# Minibinder interface with a DUF2442 domain-containing protein

The target was a DUF2442 domain-containing protein from Alphaproteobacteria.

Target sequence: MFESVIKAKHIDGYKIWLTFDDGSAGEIDLTRSLKNRGGVFRPLRNMEYFKKFKIENDTLSWNNGADLAPEFLYEMLKKETKNKTNLTKHA

Starting binder sequence: MDEERREAYVERAARQLRQAVRNATPEEKERFLIKYTNRYRLLFDTEEGYRAFVARLRRVVAEQ

Modelled complex:
């Protein structure tokens, strides 16, 4: 099975709400992932550039050719979900 | 991420790259290699792990 991002919406800072084609959805935070990254990722430290992401080839992408493996994003989504308290889920 | 899951993703990436470069020109092969190595950069916590991944993908391209 291939992880595929179908929707992405900027929330705040480096937080993005993602939706995958299997119905998985939630917030991820890319702050730590991008903090010390160079190369194609360096422009993403500029917030206005970061916010201009798009969905291309089933994942987050930017016009300079940077993109993120959907597998990485899916793992982050699972990690963020696992780390959350169960405030709303417990209902 | 556990190591077993990371290895599974790495093997999938290698298969996809092999498929993408099957009939590619040398210029296209280089572009695919760069794209895949950048795409998976954040999957790796260490420089050593990332360099090993890059070397693996270079071998995949060279085999085609």
């Amino acid at each position: 099975m291939f992880e595929s991002v179908i929707k992405a919406k900027h929330i705040d800072g480096y937080k993005i709400w993602l939706t995958f084609d299997d119905g998985s959805a939630g917030e991820i935070d890319l702050t730590r992932s991008l903090k010390n990254r160079g190369g194609v990722f360096r422009p993403l430290r500029n917030m206005e550039y970061f916010k201009k992401f798009k969905i291309e080839n089933d994942t987050l992408s930017w016009n300079n050719g940077a993109d993120l493996a959907p597998e990485f994003l899916y793992e982050m989504l699972k990690k963020e979900t696992k780390n959350k308290t169960n405030l709303t889920k417990h209902a | 991420m556990d190591e077993e899951r990371r290895e599974a993703y790495v093997e999938r990436a290698a298969r996809q790259l092999r498929q993408a470069v099957r009939n590619a020109t040398p210029e296209e092969k280089e572009r695919f290699l760069i794209k895949y190595t950048n795409r998976y950069r954040l999957l790796f916590d260490t420089e050593e792990g990332y360099r090993a991944f890059v070397a693996r993908l270079r071998r995949v391209v060279a085999e085609q």

Every structure and every shift in binding described here came from computation, not experiment.

## Binder helix 1 and the target's glutamates

The first mutant carried R5D, in the binder's helix 1. Arg5 had packed against target Glu75 and formed a salt bridge with it, while lying near the like-charged target Lys78. Predicted affinity fell sharply, and the starting design remained the running best. The mutant could not be placed reliably on the target, but aspartate probably turned the attraction to Glu75 into repulsion.

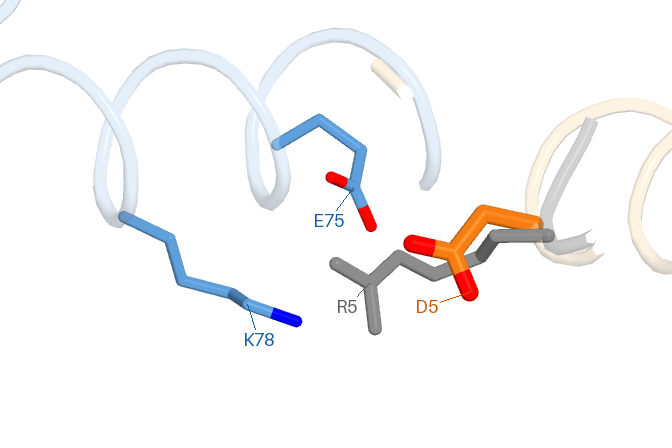
R5D overlaid on the earlier pose, with the old side chain in gray, the new one in orange, and target Glu75 and Lys78 in blue. Only one of the repeated predictions is pictured each time, with dashes for its possible hydrogen bonds; the text counts only contacts that most of the models share.

R12K changed a helix 1 arginine that hydrogen-bonded to the backbone of target Met1, rested on Phe2 and formed salt bridges with Glu3 and Glu71. This mutant was a poorer predicted binder and was dropped. Its bound position was uncertain. Since lysine kept the positive charge, side-chain shape or hydrogen-bonding geometry seemed to matter here.

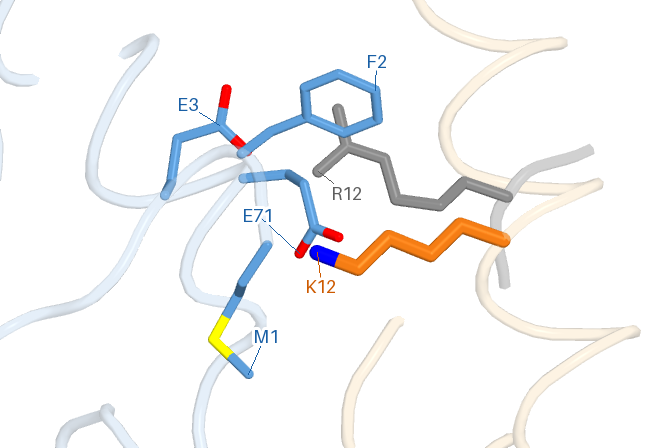
R12K beside target Met1, Phe2, Glu3 and Glu71.

## Both helices and the target's Asp67–Glu75 stretch

Q16L+K35V+Y40K spanned both binder helices. Gln16 in helix 1 only grazed target Phe2; in helix 2, Lys35 paired with target Asp67, and Tyr40 lay against target Ala69 and Glu71, hydrogen-bonding to the latter. Predicted affinity was far lower, so none of the swaps was kept. No dependable complex emerged. Losing the salt bridge or the tyrosine ring could each have contributed.

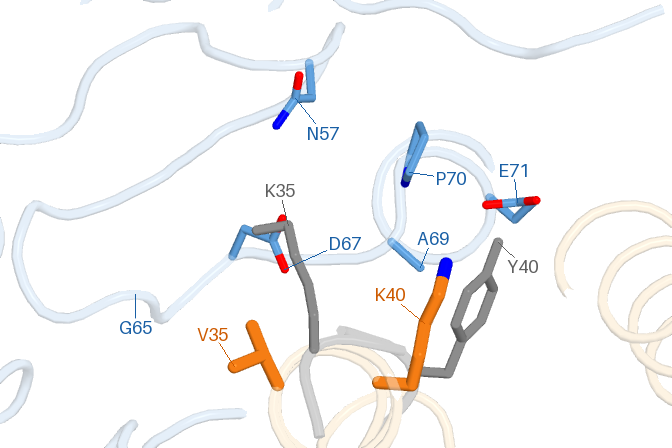
Y40K and K35V on the earlier pose, near target Asp67, Ala69 and Glu71.

In M1G+R41L+L42R, the binder's own Met1, in a loop, had touched target Glu75. On helix 2, Arg41 had leaned on target Phe41 near the like-charged Arg37, and Leu42 had nestled against target Arg37, Leu68 and Phe72. The set was predicted to diminish binding greatly and was discarded. The new contacts could not be established, although putting a positive charge among hydrophobic side chains and a target arginine was a plausible cause.

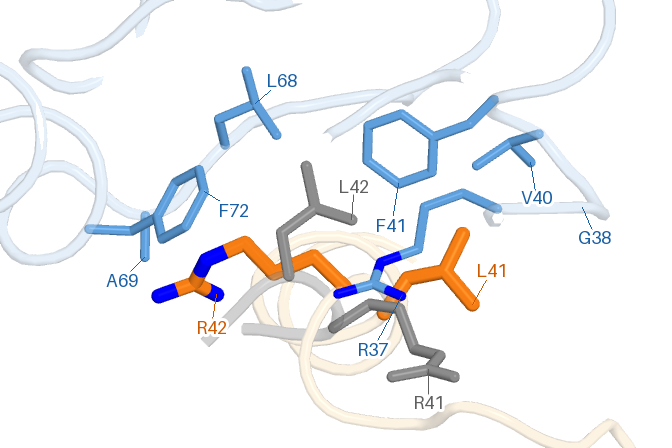
L42R and R41L among target Arg37, Phe41, Leu68 and Phe72.

M1Y+Y9N again replaced the binder's Met1 beside target Glu75, along with Tyr9 of helix 1, which packed against target Glu71 and Glu75 and hydrogen-bonded to Glu75. The result was a much poorer predicted binder, and the running best stood. The model gave no clear binding mode. Asparagine may have been too short to replace the tyrosine's ring and hydroxyl, though its effect was not isolated.

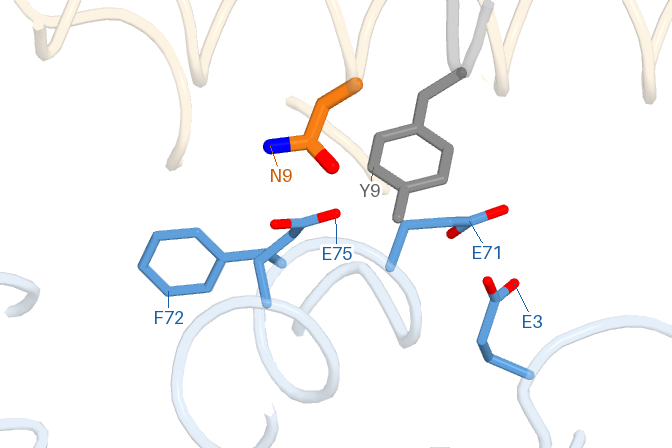
Y9N with target Glu3, Glu71, Phe72 and Glu75.

Next came M1Q+R39G+Y40S. Binder Met1 touched target Glu75, and binder Tyr40 met target Ala69 and Glu71. Arg39 of helix 2 formed a salt bridge with target Asp67, packed against Asp67 and Ala69, and hydrogen-bonded to the Asn57 backbone, while its own backbone bonded to that of Ala69. Predicted affinity fell steeply, and the swaps were rejected. With the pose unresolved, a reasonable guess was that the smaller residues gave up packing and that glycine loosened the helix.

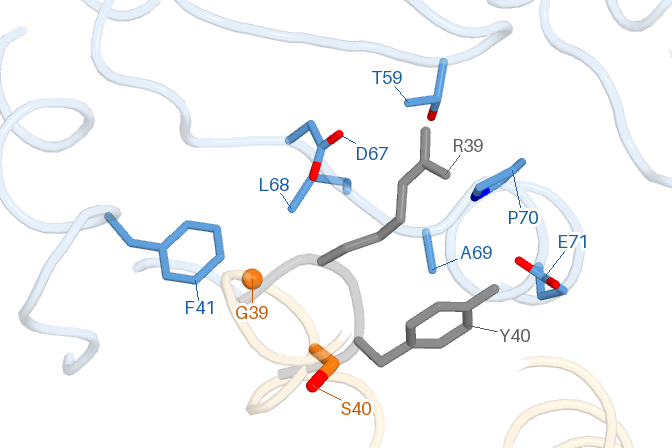
R39G and Y40S overlaid on the earlier pose, along target Asp67 to Glu71.

R12H+R39I+L43I altered the binder's Arg12, at the target's N-terminus and Glu71; its Arg39, at target Asn57, Asp67 and Ala69; and its Leu43, which lay on target Phe72 from helix 2. Predicted affinity was much lower, leaving the running best unchanged. No trustworthy placement was found. Isoleucine could not replace the salt bridge to Asp67, which was one of several possible causes.

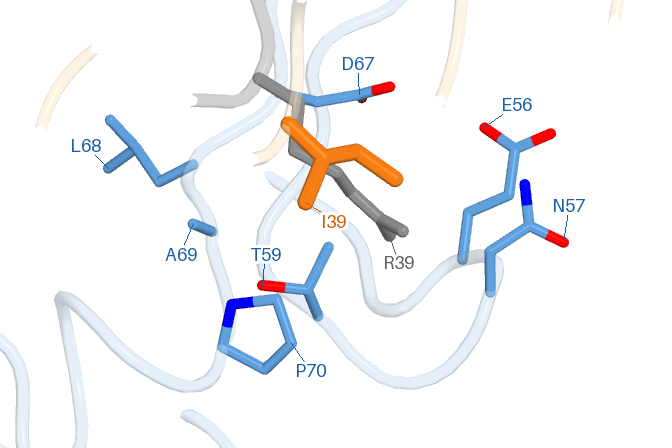
R39I near target Asn57, Asp67 and Ala69.

Y9N+R41G removed the binder tyrosine that met target Glu71 and Glu75, and the binder arginine beside target Phe41 and Arg37. The pair was predicted to diminish binding severely and was not retained. The bound arrangement was unclear. Both mutants containing Y9N had now fared badly, suggesting a role for the tyrosine, although glycine in helix 2 could also have hurt.

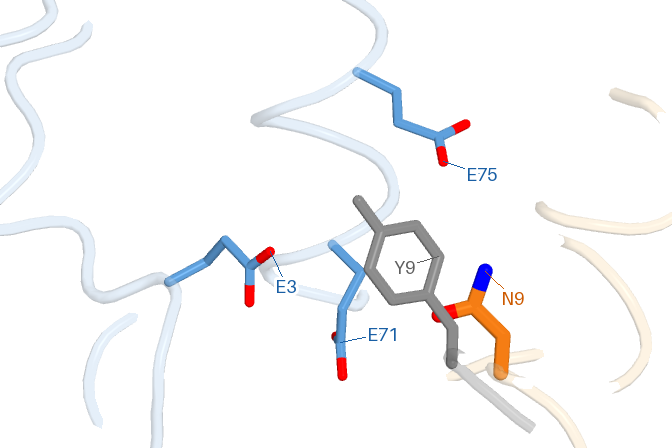
Y9N facing target Glu3, Glu71 and Glu75.

R5I+K35Y+R39Y put neutral side chains in place of binder Arg5, paired with target Glu75, and binder Lys35 and Arg39, both paired with target Asp67. This was a far poorer predicted binder and was set aside. Its contacts could not be read with confidence, but stripping positive charge from opposite an acidic surface was the likely problem.

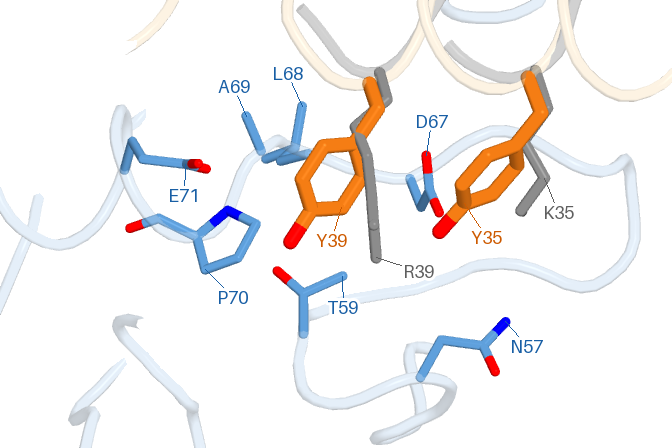
R39Y and K35Y laid onto the earlier pose, around target Asn57, Asp67 and Ala69.

R39N+L42S+L43I stayed within helix 2. Arg39 had engaged target Asn57, Asp67 and Ala69, both leucines had met target Phe72, and Leu42 had also touched target Arg37 and Leu68. Predicted affinity fell a long way, so the starting design stayed. No settled pose was obtained. Asparagine lacked arginine's charge and reach, and serine offered little hydrophobic surface, so either could have been responsible.

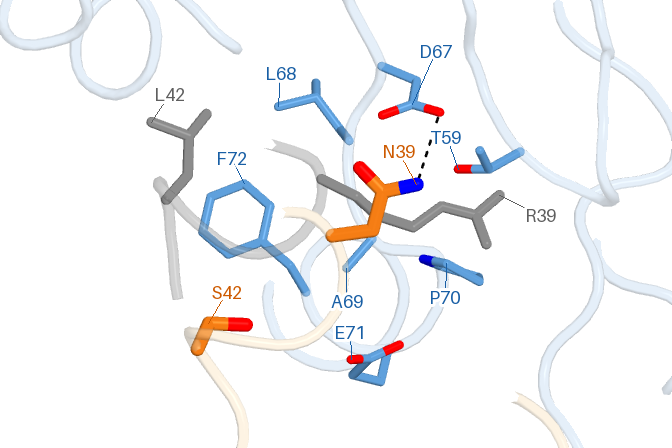
R39N and L42S beside target Asp67, Leu68, Ala69 and Phe72.

## Around target Phe2 and Val40

Q16L+N38F made two polar binder positions hydrophobic: Gln16, which brushed target Phe2, and Asn38 of helix 2, which sat against target Val40. Predicted affinity was far lower, and neither swap was carried forward. The mutant had no reliable placement, and the modest original contacts did not explain so large a loss.

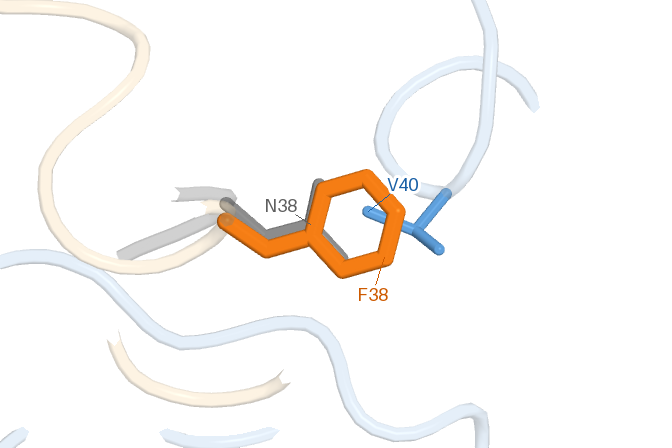
N38F next to target Val40.

R12K+Y40K put lysines at binder Arg12, which contacted the target's N-terminus and Glu71, and binder Tyr40, which contacted target Ala69 and Glu71. The mutant was a much poorer predicted binder and was dropped. Its pose remained in doubt. The loss exceeded that from R12K alone, suggesting that a positive charge near Glu71 was no substitute for the tyrosine's packing and hydrogen bond.

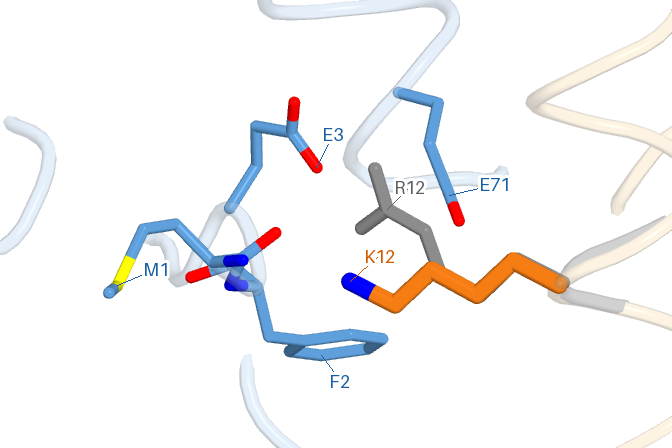
R12K on the earlier pose, with target Met1, Phe2, Glu3 and Glu71.

A8R+Q16R put arginines on helix 1, where Ala8 had no consistent target contact and Gln16 only skimmed target Phe2. Predicted affinity rose, and this mutant became the running best. Arg16 packed against target Phe2, Arg8 still found no steady partner, and binder Lys35 gained a hydrogen bond to the backbone of target Gly65. The longer side chain at position 16 and the added positive charge near an acidic surface may both have helped.

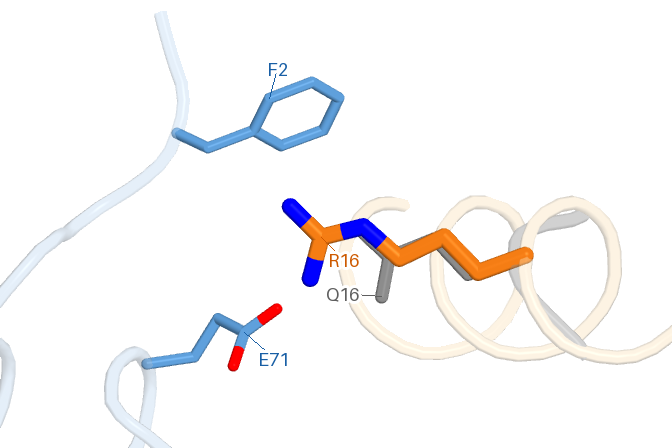
Q16R with target Phe2 and Glu71.

R12N+K35R+N38R was built on that design. Binder Arg12 had rested on target Phe2 and Glu71, with salt bridges to Glu3 and Glu71. Binder Lys35 had bonded to target Asp67 and the Gly65 backbone, and binder Asn38 had touched target Val40. The combination was a better predicted binder and took over as the running best.

Asn12 kept the packing and hydrogen-bonded to target Glu3 and the Met1 backbone. Arg35 formed salt bridges with target Glu56 and Asp67, while Arg38 lay across target Val40 and Phe41 and bonded to the Gly65 backbone. Elsewhere, binder Arg15 reached target Phe2 and binder Arg16 bonded to target Glu3. Binder Arg41 lost contact with target Arg37 and Phe41, as did binder Leu42 with target Leu68. The reach of the new arginines may have driven the gain, but no swap was tested alone.

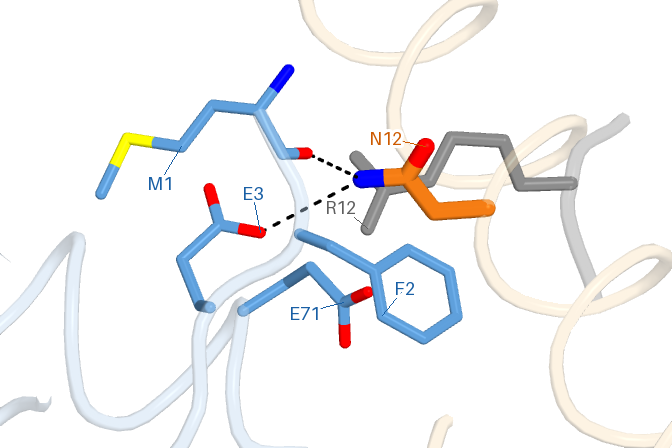
R12N among target Met1, Phe2, Glu3 and Glu71.

## The target's acidic loops and N-terminus

In A13Y+R16I+R39T, Ala13 of helix 1 had made only glancing contact with target Glu71. Binder Arg16 by now packed against target Phe2 and Pro70 and paired with Glu3, Asp58 and Glu71, while binder Arg39 held target Asn57 and Asp67 through Ala69. Predicted affinity fell heavily, and the swaps were discarded. The complex could not be modelled confidently. Short, β-branched replacements probably cost the arginines' salt bridges, and the tyrosine may have crowded the interface.

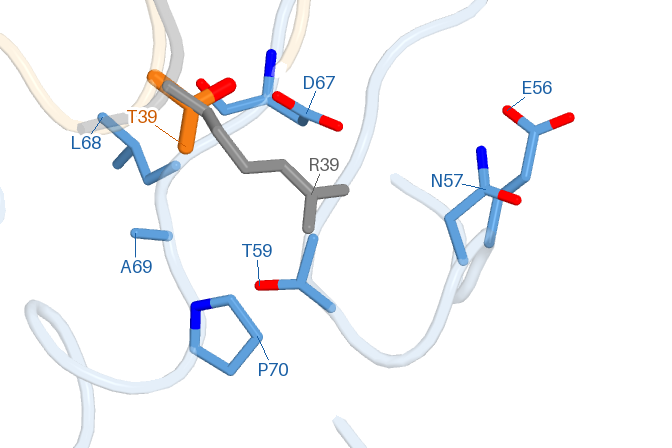
R39T overlaid on the earlier pose, near target Asn57, Asp67, Leu68 and Ala69.

Q19R changed a helix 1 glutamine that scarcely reached target Phe2. It was predicted to boost binding greatly and gave the new running best. Arg19 formed a salt bridge with target Asp58, and binder Tyr36 in helix 2 gained packing and a hydrogen bond with target Asn57. This gain belonged to a single swap, most likely because a long, positive side chain could reach the aspartate and steady the binder against that loop.

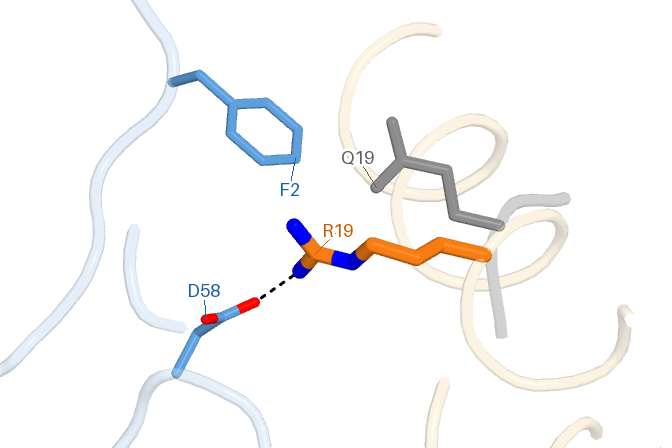
Q19R with target Phe2 and Asp58.

R8Y replaced the helix 1 arginine that, in the running best, had come to form salt bridges with target Glu3 and Glu75. Predicted affinity was essentially unchanged, and Arg8 was retained. Tyr8 packed against target Met1 and Glu3, hydrogen-bonding to Glu3 and the Met1 backbone. These contacts apparently made up for the lost charge pairs.

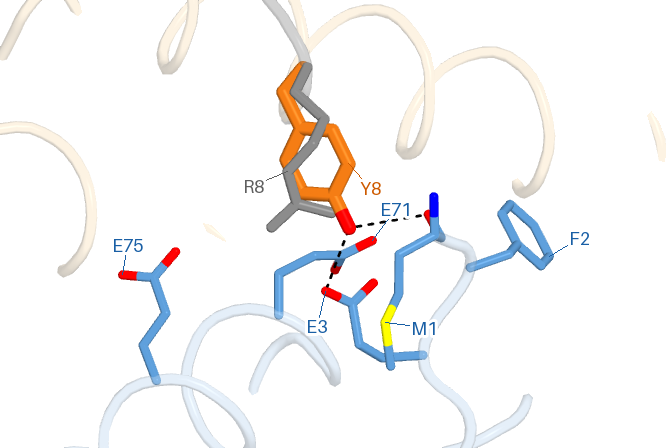
R8Y beside target Met1, Glu3 and Glu75.

R35M+R38K+Y40L returned to helix 2. Arg35 had paired with target Glu56 and Asp67 and hydrogen-bonded to Ser61, Arg38 had met target Val40, Phe41 and Gly65, and Tyr40 had engaged target Ala69 and Glu71. Predicted affinity was much lower, and the running best stood. No convincing pose was available. Methionine and leucine could not supply the polar bonds they displaced, which offered a likely explanation, though lysine may also have contributed.

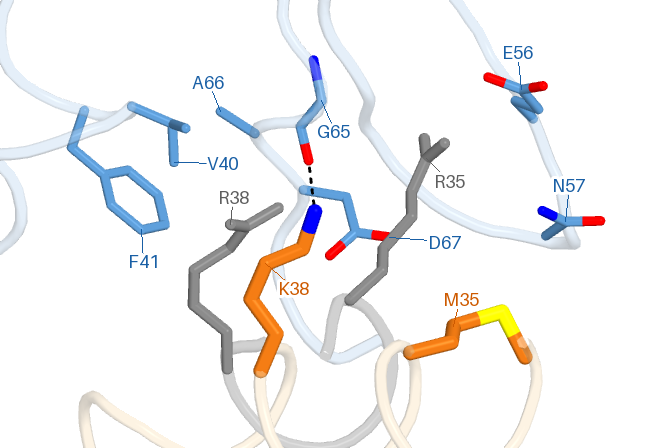
R35M and R38K on the earlier pose, with target Val40, Phe41, Glu56, Gly65 and Asp67.

## The whole interface

The overall best design carried A8R+R12N+Q16R+Q19R+K35R+N38R. It was a far better predicted binder than the starting design, and its interface was modelled with confidence.

Final binder sequence: MDEERRERYVENAARRLRRAVRNATPEEKERFLIRYTRRYRLLFDTEEGYRAFVARLRRVVAEQ

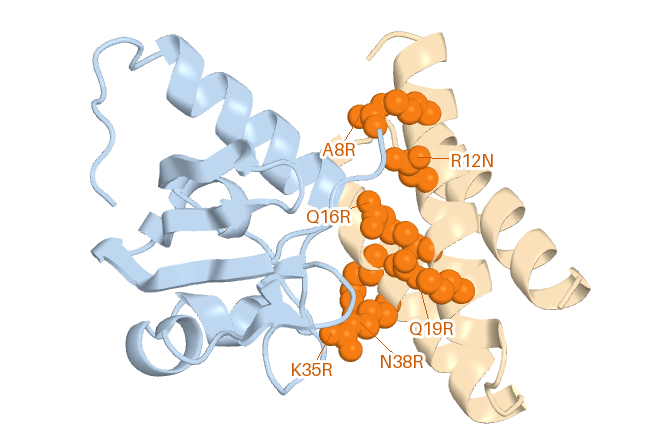
The final complex, with the target in pale blue, the binder in pale orange and the side chains that differ from the start as orange spheres.

## What this target wants from a binder

The predictions favored long, positive side chains facing the target's acidic residues. On binder helix 1, the clearest case was Arg19 at target Asp58, alongside Arg16 at target Phe2, Pro70, Asp58 and Glu71. Position 8 accepted arginine or tyrosine. Position 12 accommodated arginine or, with accompanying swaps, a hydrogen-bonding asparagine. On helix 2, the favored design set Arg35 and Arg39 around target Asp67, with Arg38 across target Val40 and Phe41.

The predictions also favored keeping binder Tyr9 and Tyr40, which combined packing with hydrogen bonds to target Glu75 and Glu71 respectively, and the hydrophobic Leu42 and Leu43 on target Phe72. That evidence came from combined swaps and was less specific. Binder Arg15 and Tyr36 joined the interface but were never varied.

The changes to avoid, by these predictions, were an acidic side chain near target Glu75, lysine at binder positions 12 or 40, and swap sets that removed the positive charges facing target Asp67 or put a polar residue in place of binder Leu42.